# Reshaping a minibinder against an MPN domain-containing protein

The starting design was a 63-residue minibinder that laid two helices against an MPN domain-containing protein from Lachnospiraceae. All structures and changes in binding described here were computed predictions, not experimental observations.

Target sequence, possibly a single domain of the protein: MKMKNLPLSERPYEKFFQMGAASMSDAELLAIIIKSGTKDCSALSVAQQILTGKNGNLLNLYELPLEELLQYPGIGMVKGIQLKAVAELSRRMAGQTYRQRIAMNSPKSIADYFMESMRHAKRERVVGAFFDIKGKLVDAVTFSTGSSSFAFFPKQEILKKALLLNCSQFVVLHNHPSGDPNPSEDDINTTRRLQSAANCLDLTLIDHMIIGDRTYFSFFENDLL

Starting binder sequence: HLSPKEEREARIERDSAAAIELLREAIAEGGSDYSLFVPAFERLGRHNPEVARLLAEYKELQR

Backbone model:
């Protein structure tokens, strides 16, 4: 079959050259890395099979052990190792970008980091952001409450996570789907209880931030901590 | 494996050492803005007199 007769979407090298990497689907990018398929299965088809497995996304490259990757058509030891190497490089590149943002040392800088991920949420989400003593973000975790309200958030879960991460300070964030970042009375009371519990464990709640629509409320900035 | 008490003590020791280094640098450079982290430094100062001393010096420079 001549490649020139296929739609551009089925010719990933030519599509990349003409339209750039950002125009490519995950399967098309992966097909470029795989390079060739088999007699019966194109590289694009192999890529699609890998991506539509149990998790249905690029995380399959992390989560599938090499032995399982080898079960896909045309994926021998060399290609399997190459796919795992790409996943590891991607992990390292994400870590390098994260390290370049190590100085989240103000309410605004922290709010800016979380704004886009939180302002669009249709339900209240609670996020814990855990910092080392130098102000470097160690991890950020979304906590599922089973309810729509910060007031019913299980405070023990944030404290347990801080101890597990060996972090002595943290920020709690939640969004108001209304877009109004002002705290309710329940938000204020829950924050005081969380701060008191943290203090008993020698942990510091450095801020509580409420994310609205491109706006935020900081308990620290408003002298409520 | 460390007990919860031993883990807390180790964390306090580690964080106190880091806070001392950071406060000394801030004092020498004329004070970066660490106001968000002052409560954690105050907590460490209850366990480590050098942290408490450096924090007091840092706060004086911010006036």
């Amino acid at each position: 079959m001549k490649m020139k007769n296929l739609p551009l979407s089925e010719r990933p090298y030519e599509k990349f050259f003409q339209m750039g990497a950002a125009s490519m689907s995950d399967a098309e990018l992966l097909a470029i890395i795989i390079k060739s398929g088999t007699k019966d299965c194109s590289a694009l088809s192999v890529a699609q099979q890998i991506l539509t497995g149990k998790n249905g996304n690029l995380l399959n490259l992390y989560e599938l052990p090499l032995e399982e990757l080898l079960q896909y058509p045309g994926i021998g030891m060399v290609k399997g190792i190459q796919l795992k190497a790409v996943a590891e490089l991607s992990r390292r590149m994400a870590g390098q970008t994260y390290r370049q943002r190590i100085a989240m040392n103000s309410p605004k800088s922290i709010a800016d980091y979380f704004m886009e991920s939180m302002r669009h949420a249709k339900r209240e989400r609670v996020v814990g952001a855990f910092f080392d003593i130098k102000g470097k973000l160690v991890d950020a975790v979304t906590f599922s409450t089973g309810s729509s309200s910060f007031a019913f958030f299980p405070k023990q879960e944030i404290l347990k996570k801080a101890l597990l991460l060996n972090c002595s300070q943290f920020v709690v964030l939640h969004n108001h789907p209304s877009g109004d970042p002002n705290p309710s009375e329940d938000d204020i009371n829950t924050t005081r209880r969380l701060q008191s519990a943290a203090n008993c464990l020698d942990l510091t709640l450095i801020d509580h931030m409420i994310i609205g629509d491109r706006t935020y409320f900081s308990f620290f900035e408003n002298d409520l901590l | 494996h460390l007990s919860p008490k031993e883990e807390r003590e180790a964390r306090i020791e580690r964080d106190s050492a880091a806070a001392i280094e950071l406060l000394r640098e801030a004092i020498a450079e004329g004070g970066s803005d660490y106001s968000l982290f002052v409560p954690a430094f105050e907590r460490l100062g209850r366990h480590n007199p050098e942290v408490a001393r450096l924090l007091a010096e840092y706060k004086e420079l911010q006036r």

The binder's first helix made largely polar contacts with target loops. Its Arg8 formed a salt bridge with target Asp202, Arg11 rested against target Asn166 and Ser168, and Arg14 hydrogen-bonded to the Asn166 backbone. Binder Asp15 bonded to target Ser168 and touched Ile133, while binder Glu21 and Leu22 met target Lys134.

The second helix was more hydrophobic. Its Leu36 and Phe37 sat around target Ile206, Ala40 faced target Thr204, and Phe41 and Leu44 leaned on target Ile133. Binder Arg43 added polar contacts with target Asn199, Asp202 and Thr204. Each new design was made from the best so far, the incumbent, and compared with it.

## Facing target Ile133 and Lys134

The first design put tyrosine in place of Ala18, and predicted affinity was much lower. The alanine, on the binder's first helix, had only grazed target Ile133 and Lys134. With tyrosine, the binder could not be placed reliably on the target. A large aromatic ring may not fit where the helix passes this loop.

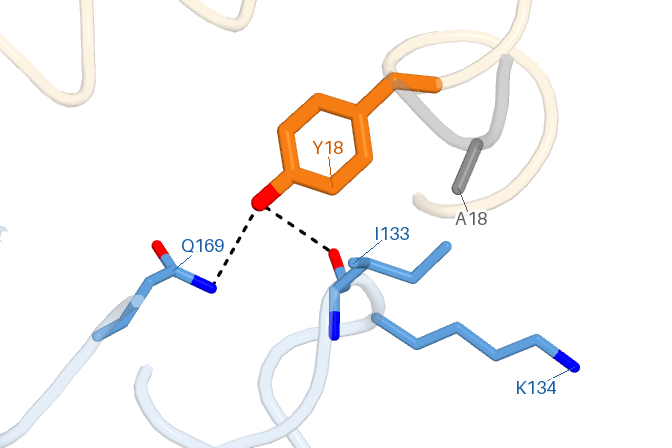
Tyrosine in place of binder Ala18, with the old side chain in gray, the new one in orange, and target Ile133, Lys134 and Gln169 in blue. In every panel, a dashed line is a polar contact in that particular model; the discussion ignores those that don't recur across predictions.

Glycine in place of Ala18, together with isoleucine in place of Leu22, was predicted to be deleterious. The binder adopted a different pose: both positions left target Lys134, with Gly18 skimming target Ser196 and Cys200, and Ile22 resting on target Ala197. Both new residues favor helices less than those they replaced, which may have contributed, but their effects could not be separated.

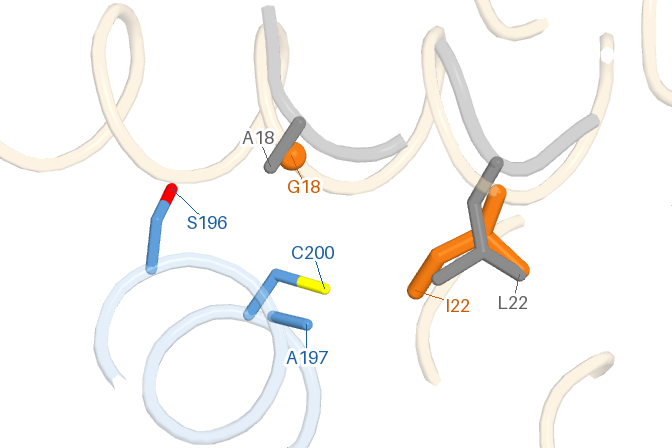
Glycine in place of Ala18 and isoleucine in place of Leu22 near target Ser196, Ala197 and Cys200, with the old binder superimposed on the new pose.

On the second helix, isoleucine in place of Leu44 lowered predicted affinity. Both side chains lay against target Ile133, so the contacts did not explain the difference. Isoleucine has the same volume as leucine but branches nearer the backbone, which suggested a sensitivity to shape.

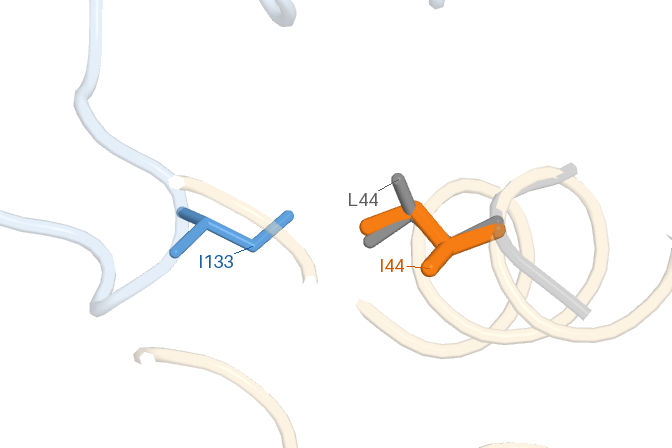
Isoleucine in place of binder Leu44, beside target Ile133.

With methionine in place of Leu44, predicted affinity was far lower. Leucine had supplied a compact hydrophobic partner for target Ile133, whereas the longer, more flexible methionine gave no dependable model of the complex. Hydrophobic character alone was apparently insufficient here.

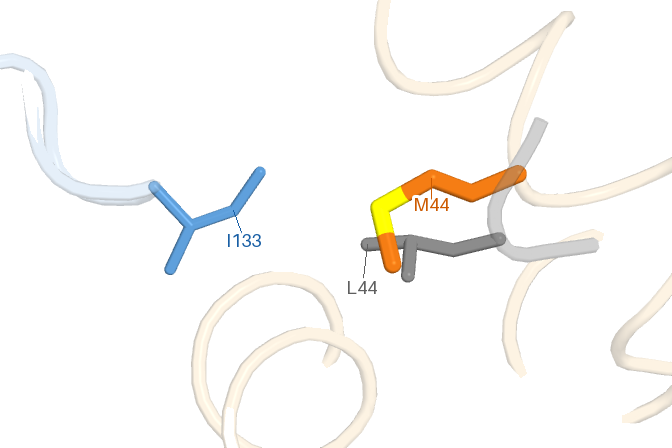
Methionine in place of Leu44 near target Ile133, with the variant superimposed on the earlier design's pose.

## The target's Pro107 patch and Asn166 backbone

A design combining tyrosine in place of Ile12 with histidine in place of Leu36 had lower predicted affinity. On the first helix, Ile12 had brushed target Asp202, while Tyr12 found no lasting partner. On the second, Leu36 had nestled among target Asn105, Ser106, Pro107, Ile206 and Phe220. Histidine kept Pro107 and Phe220 and hydrogen-bonded to target Asp207, but gave up the rest. Binder Arg8 also lost its salt bridge. Reduced coverage of the patch was a plausible cost, although either substitution could have been responsible.

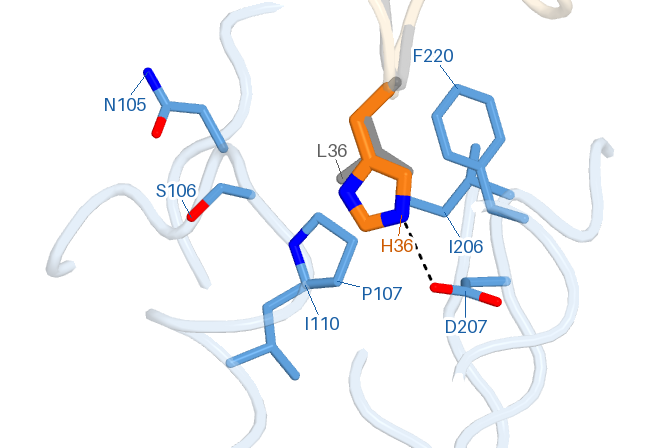
Histidine in place of binder Leu36, among target residues including Pro107, Ile206, Asp207 and Phe220.

Proline in place of Arg14 was predicted to be strongly deleterious. The arginine had bonded to the backbone of target Asn166, and the variant had no reliably predicted binding arrangement. Proline cannot donate that hydrogen bond and tends to kink helices, so it may have both removed a contact and distorted the first helix.

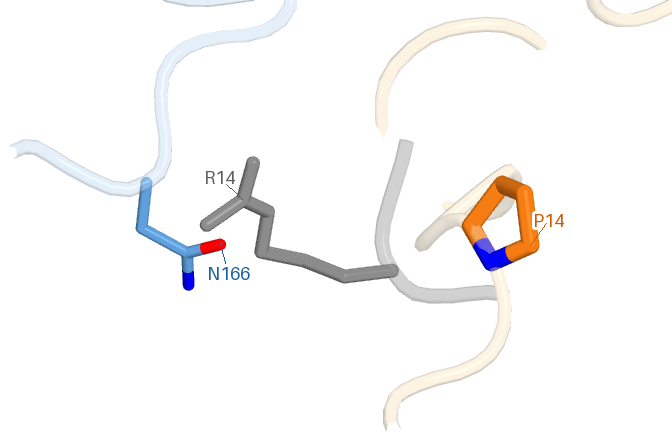
Proline in place of Arg14 near target Asn166, with the variant overlaid on the earlier design's pose.

Predicted affinity was higher with tyrosine in place of Leu36, and this design replaced the starting one as the incumbent. Tyrosine kept all of leucine's partners, reached target Ile110, and hydrogen-bonded to target Asp207. Its chemistry seemed to suit a hydrophobic patch with an acidic edge: a broad ring for packing and a hydroxyl for the aspartate. Histidine had also bonded to Asp207 but had covered less of the patch.

Other contacts shifted too. Binder Ile12 settled against target Asp202, while binder Arg43 lost its salt bridge and some contact with target Asn199, gaining hydrogen bonds to target Ser168 and the Asp202 backbone.

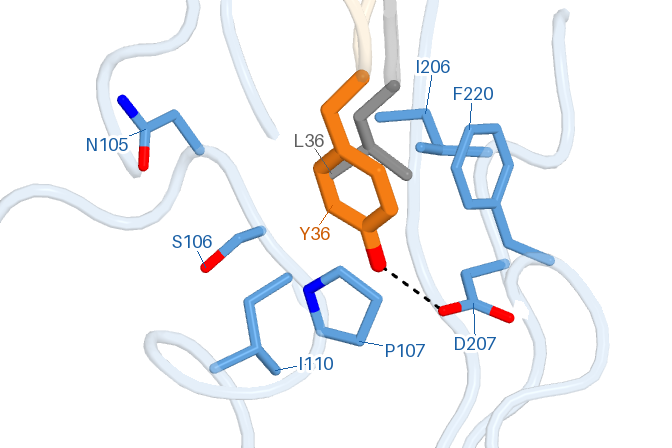
Tyrosine in place of binder Leu36, among target residues including Pro107, Ile110, Ile206, Asp207 and Phe220.

## Around target Ser168 and Asp202

With Tyr36 carried forward, lysine in place of Leu44 was predicted to be deleterious. Lysine still touched target Ile133 and added a hydrogen bond to target Ser168, but binder Arg43 exchanged its own bond to that serine for one to target Asn199. Packing around Ile133 also moved from binder Asp15 and Phe41 to Ala18 and Leu22. Taken with isoleucine and methionine, the result suggested that leucine's particular shape suited this position.

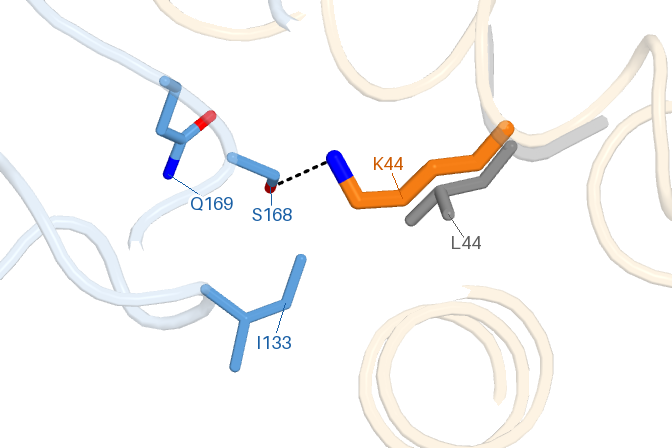
Lysine in place of binder Leu44, with target Ile133, Ser168 and Gln169.

Asparagine in place of Arg11 gave lower predicted affinity. Like the arginine, it lay against target Asn166 from the first helix, and it even added a hydrogen bond there. Elsewhere, binder His47 lost contact with target Asp202. The new bond may have been worth less than arginine's reach and positive charge.

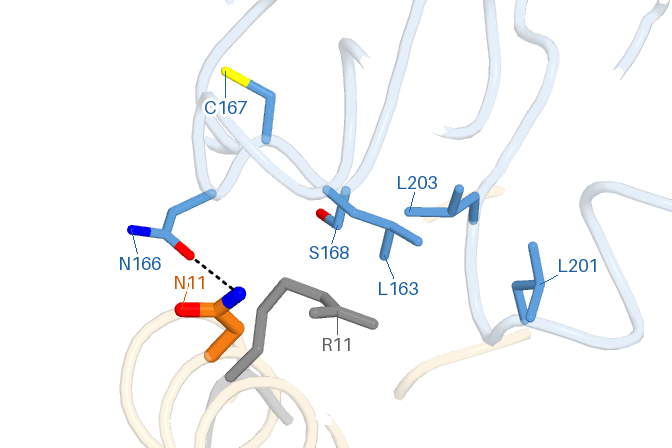
Asparagine in place of binder Arg11, with target residues including Asn166, Cys167, Ser168 and Leu201.

Valine in place of Arg8 was predicted to be roughly neutral, and the incumbent kept its arginine. Near the start of the first helix, the salt bridge and packing with target Asp202 dwindled to a glancing contact. Binder Arg43 also lost its bond to target Ser168, and binder His47 drew away from Asp202. Meanwhile, binder Arg11 gained a hydrogen bond to the Asp202 backbone and Arg14 gained one to Ser168. These neighbors may have compensated, illustrating how a conspicuous salt bridge can be dispensable.

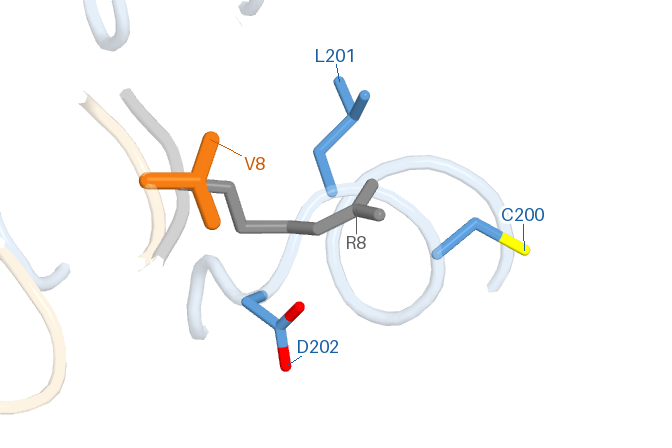
Valine in place of binder Arg8, beside target Cys200, Leu201 and Asp202.

## Target Thr204 and its surroundings

Valine in place of Ala40 was predicted to be beneficial, and it joined Tyr36 in the incumbent. From the second helix, alanine had reached only target Thr204, whereas valine also met target Gln169 and Ile206. Its extra methyl groups probably filled spare room without adding a polar group in need of a partner. Binder Tyr36 and Phe37 gained contact with target Met104, and Ala18 with target Ile133. In exchange, binder Phe37 left target Asn105 and Gln169, and Leu22 eased away from target Lys134.

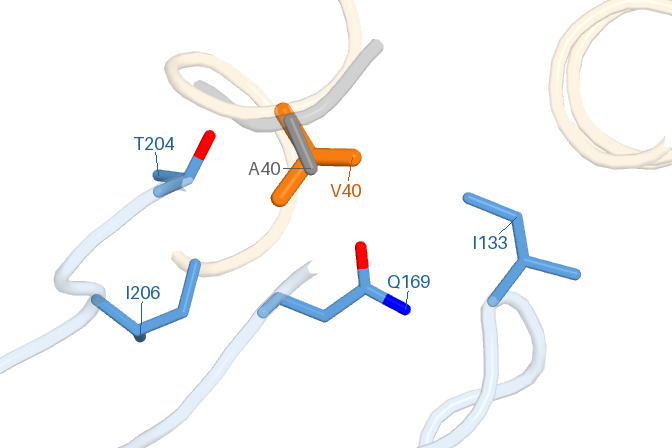
Valine in place of binder Ala40, with target Ile133, Gln169, Thr204 and Ile206.

The next design carried methionine in place of Leu22 and glutamine in place of Arg43, and its predicted affinity was higher. Both passed into the incumbent. Leu22 had by then been only skimming target Ile133 and Lys134, and the longer methionine lay against both.

Binder Arg43 had hydrogen-bonded to target Gln169 and Thr204 and to the backbones of Ser168 and Asp202. The shorter, neutral glutamine bonded instead to target Asp202 and the Asn199 backbone. Binder Arg11 gained bonds to target Ser168 and the backbones of Leu201 and Asp202, although binder Val40 lost target Ile206. Removing one arginine may have made room for the other, but neither substitution was tried alone, so the gain belonged to the pair.

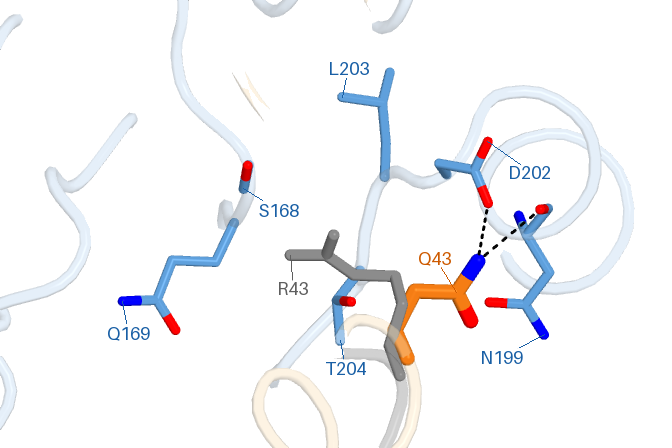
Glutamine in place of binder Arg43, with target residues including Ser168, Asn199, Asp202 and Thr204.

## The first helix along target Asn166 and Ser168

Tryptophan in place of Arg14, paired with methionine in place of Phe41, lowered predicted affinity. Arg14 had bonded to the backbone of target Asn166, and Phe41, on the second helix, had lightly touched target Ile133. Neither replacement held a consistent contact. The hydrogen bonds from binder Arg11 to target Ser168 and from binder Gln43 to target Asp202 also disappeared. These polar losses offered a likely explanation, without showing each substitution's share.

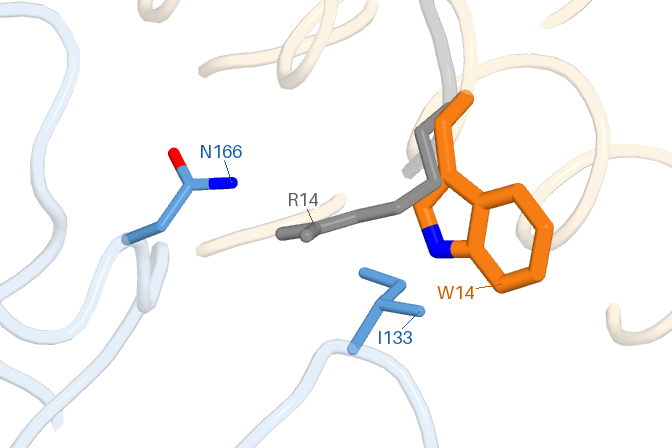
Tryptophan in place of binder Arg14, near target Ile133 and Asn166.

Asparagine in place of Asp15 was predicted to be highly deleterious. Locally little changed, since both residues touched target Ile133 and hydrogen-bonded to target Ser168. However, binder Arg11 lost its bonds to target Ser168 and the Asp202 backbone, and binder Arg14 lost its bond to target Asn166. The aspartate's negative charge may have held these neighboring arginines in position. A substitution can preserve its own contacts and still disturb those around it.

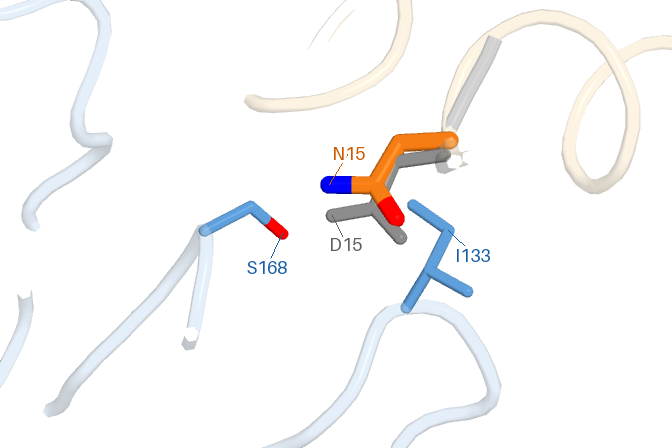
Asparagine in place of binder Asp15, with target Ile133 and Ser168.

With tyrosine in place of Arg14, predicted affinity was lower. The ring made only marginal contact with target Ile133, the bond to the target's Asn166 backbone was gone, and binder Arg11 again let go of target Ser168. Together with the proline and tryptophan designs, this pointed to a preference for a long, flexible hydrogen-bond donor at position 14.

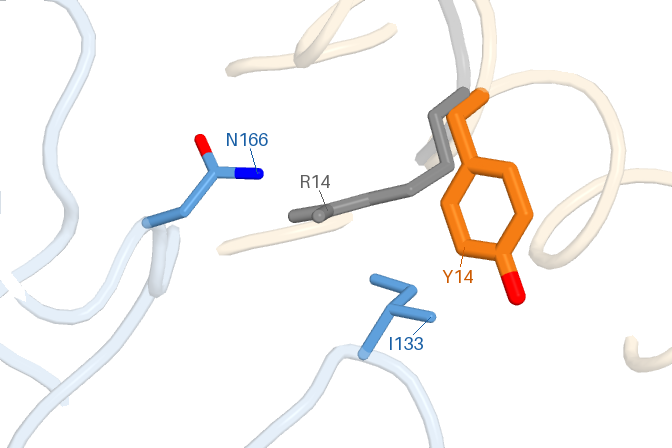
Tyrosine in place of binder Arg14, near target Ile133 and Asn166.

## The second helix over target Gln169

Tyrosine in place of Val40, combined with isoleucine in place of His47, gave much lower predicted affinity. Tyrosine retained valine's contacts with target Ile133, Ser168, Gln169 and Thr204 and added a hydrogen bond to the serine. His47 had touched and bonded to target Asp202, while isoleucine made no persistent contact. Binder Arg8 and Arg11 lost interactions with target Leu201, and Tyr36 with target Met104, despite new aromatic contacts with target Asn105 and Ile133. Crowding at position 40, loss of the histidine, or both could have accounted for the decline.

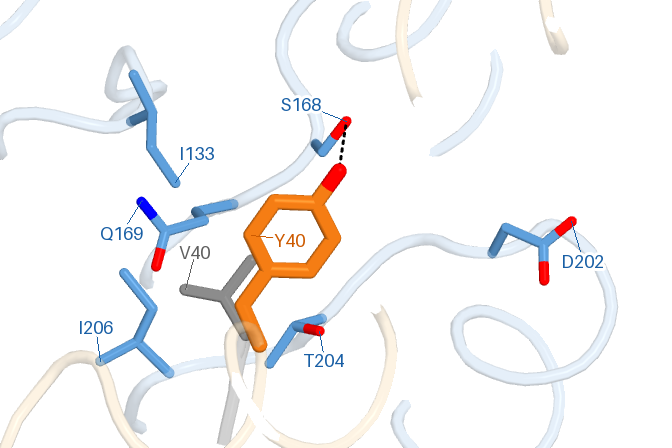
Tyrosine in place of binder Val40, among target residues including Ile133, Ser168, Gln169 and Thr204.

Glutamine in place of Val40 was predicted to be strongly deleterious. It hydrogen-bonded to target Ser168 and Thr204 but gave up valine's packing against Ile133 and Ser168. Binder Arg11 lost its bond to that serine and its contact with target Asn166, and binder Gln43 lost its bond to target Asp202. As in the tyrosine design, new hydrogen bonding came with losses nearby, suggesting that a compact, nonpolar side chain fitted this space best.

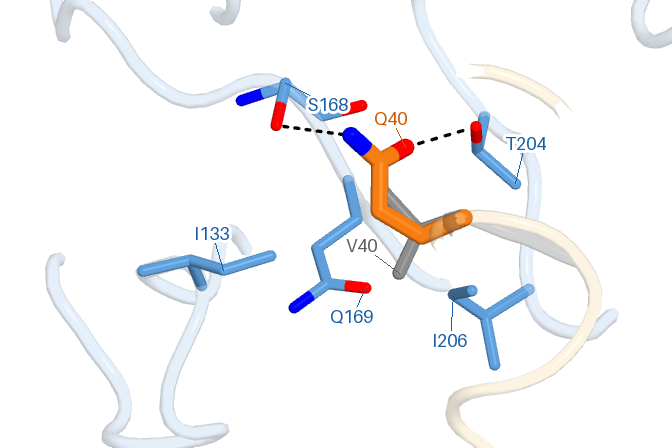
Glutamine in place of binder Val40, with target Ile133, Ser168, Gln169, Thr204 and Ile206.

## The interface as a whole

The best design overall carried methionine in place of Leu22, tyrosine in place of Leu36, valine in place of Ala40 and glutamine in place of Arg43. Its predicted affinity was much higher than that of the starting design, and its interface was modelled with confidence.

Final binder sequence: HLSPKEEREARIERDSAAAIEMLREAIAEGGSDYSYFVPVFEQLGRHNPEVARLLAEYKELQR

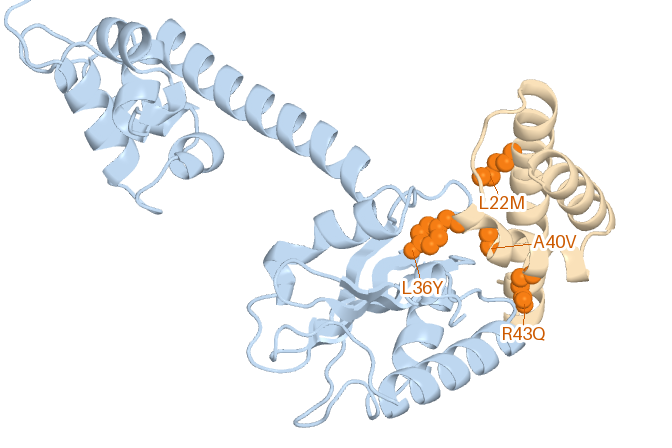
The final complex, with the target in pale blue, the binder in pale orange, and side chains that differ from the start as orange spheres.

On the binder's second helix, the predictions favored tyrosine at position 36, covering the target's Pro107 patch and bonding to Asp207. They also favored a compact valine at 40 over target Gln169 and Thr204, and leucine at 44. Glutamine at 43, beside target Asp202, was favored jointly with methionine at 22 on the first helix, against target Ile133 and Lys134.

Elsewhere on the first helix, they favored a small alanine at 18 and the charged group of Arg11, Arg14 and Asp15 facing the target's loop from Asn166 to Ser168, while binder Arg8 appeared replaceable. They argued against bulk at 18, proline or aromatic rings at 14, loss of charge at 11 or 15, and large or polar side chains at 40, even where these offered a new hydrogen bond.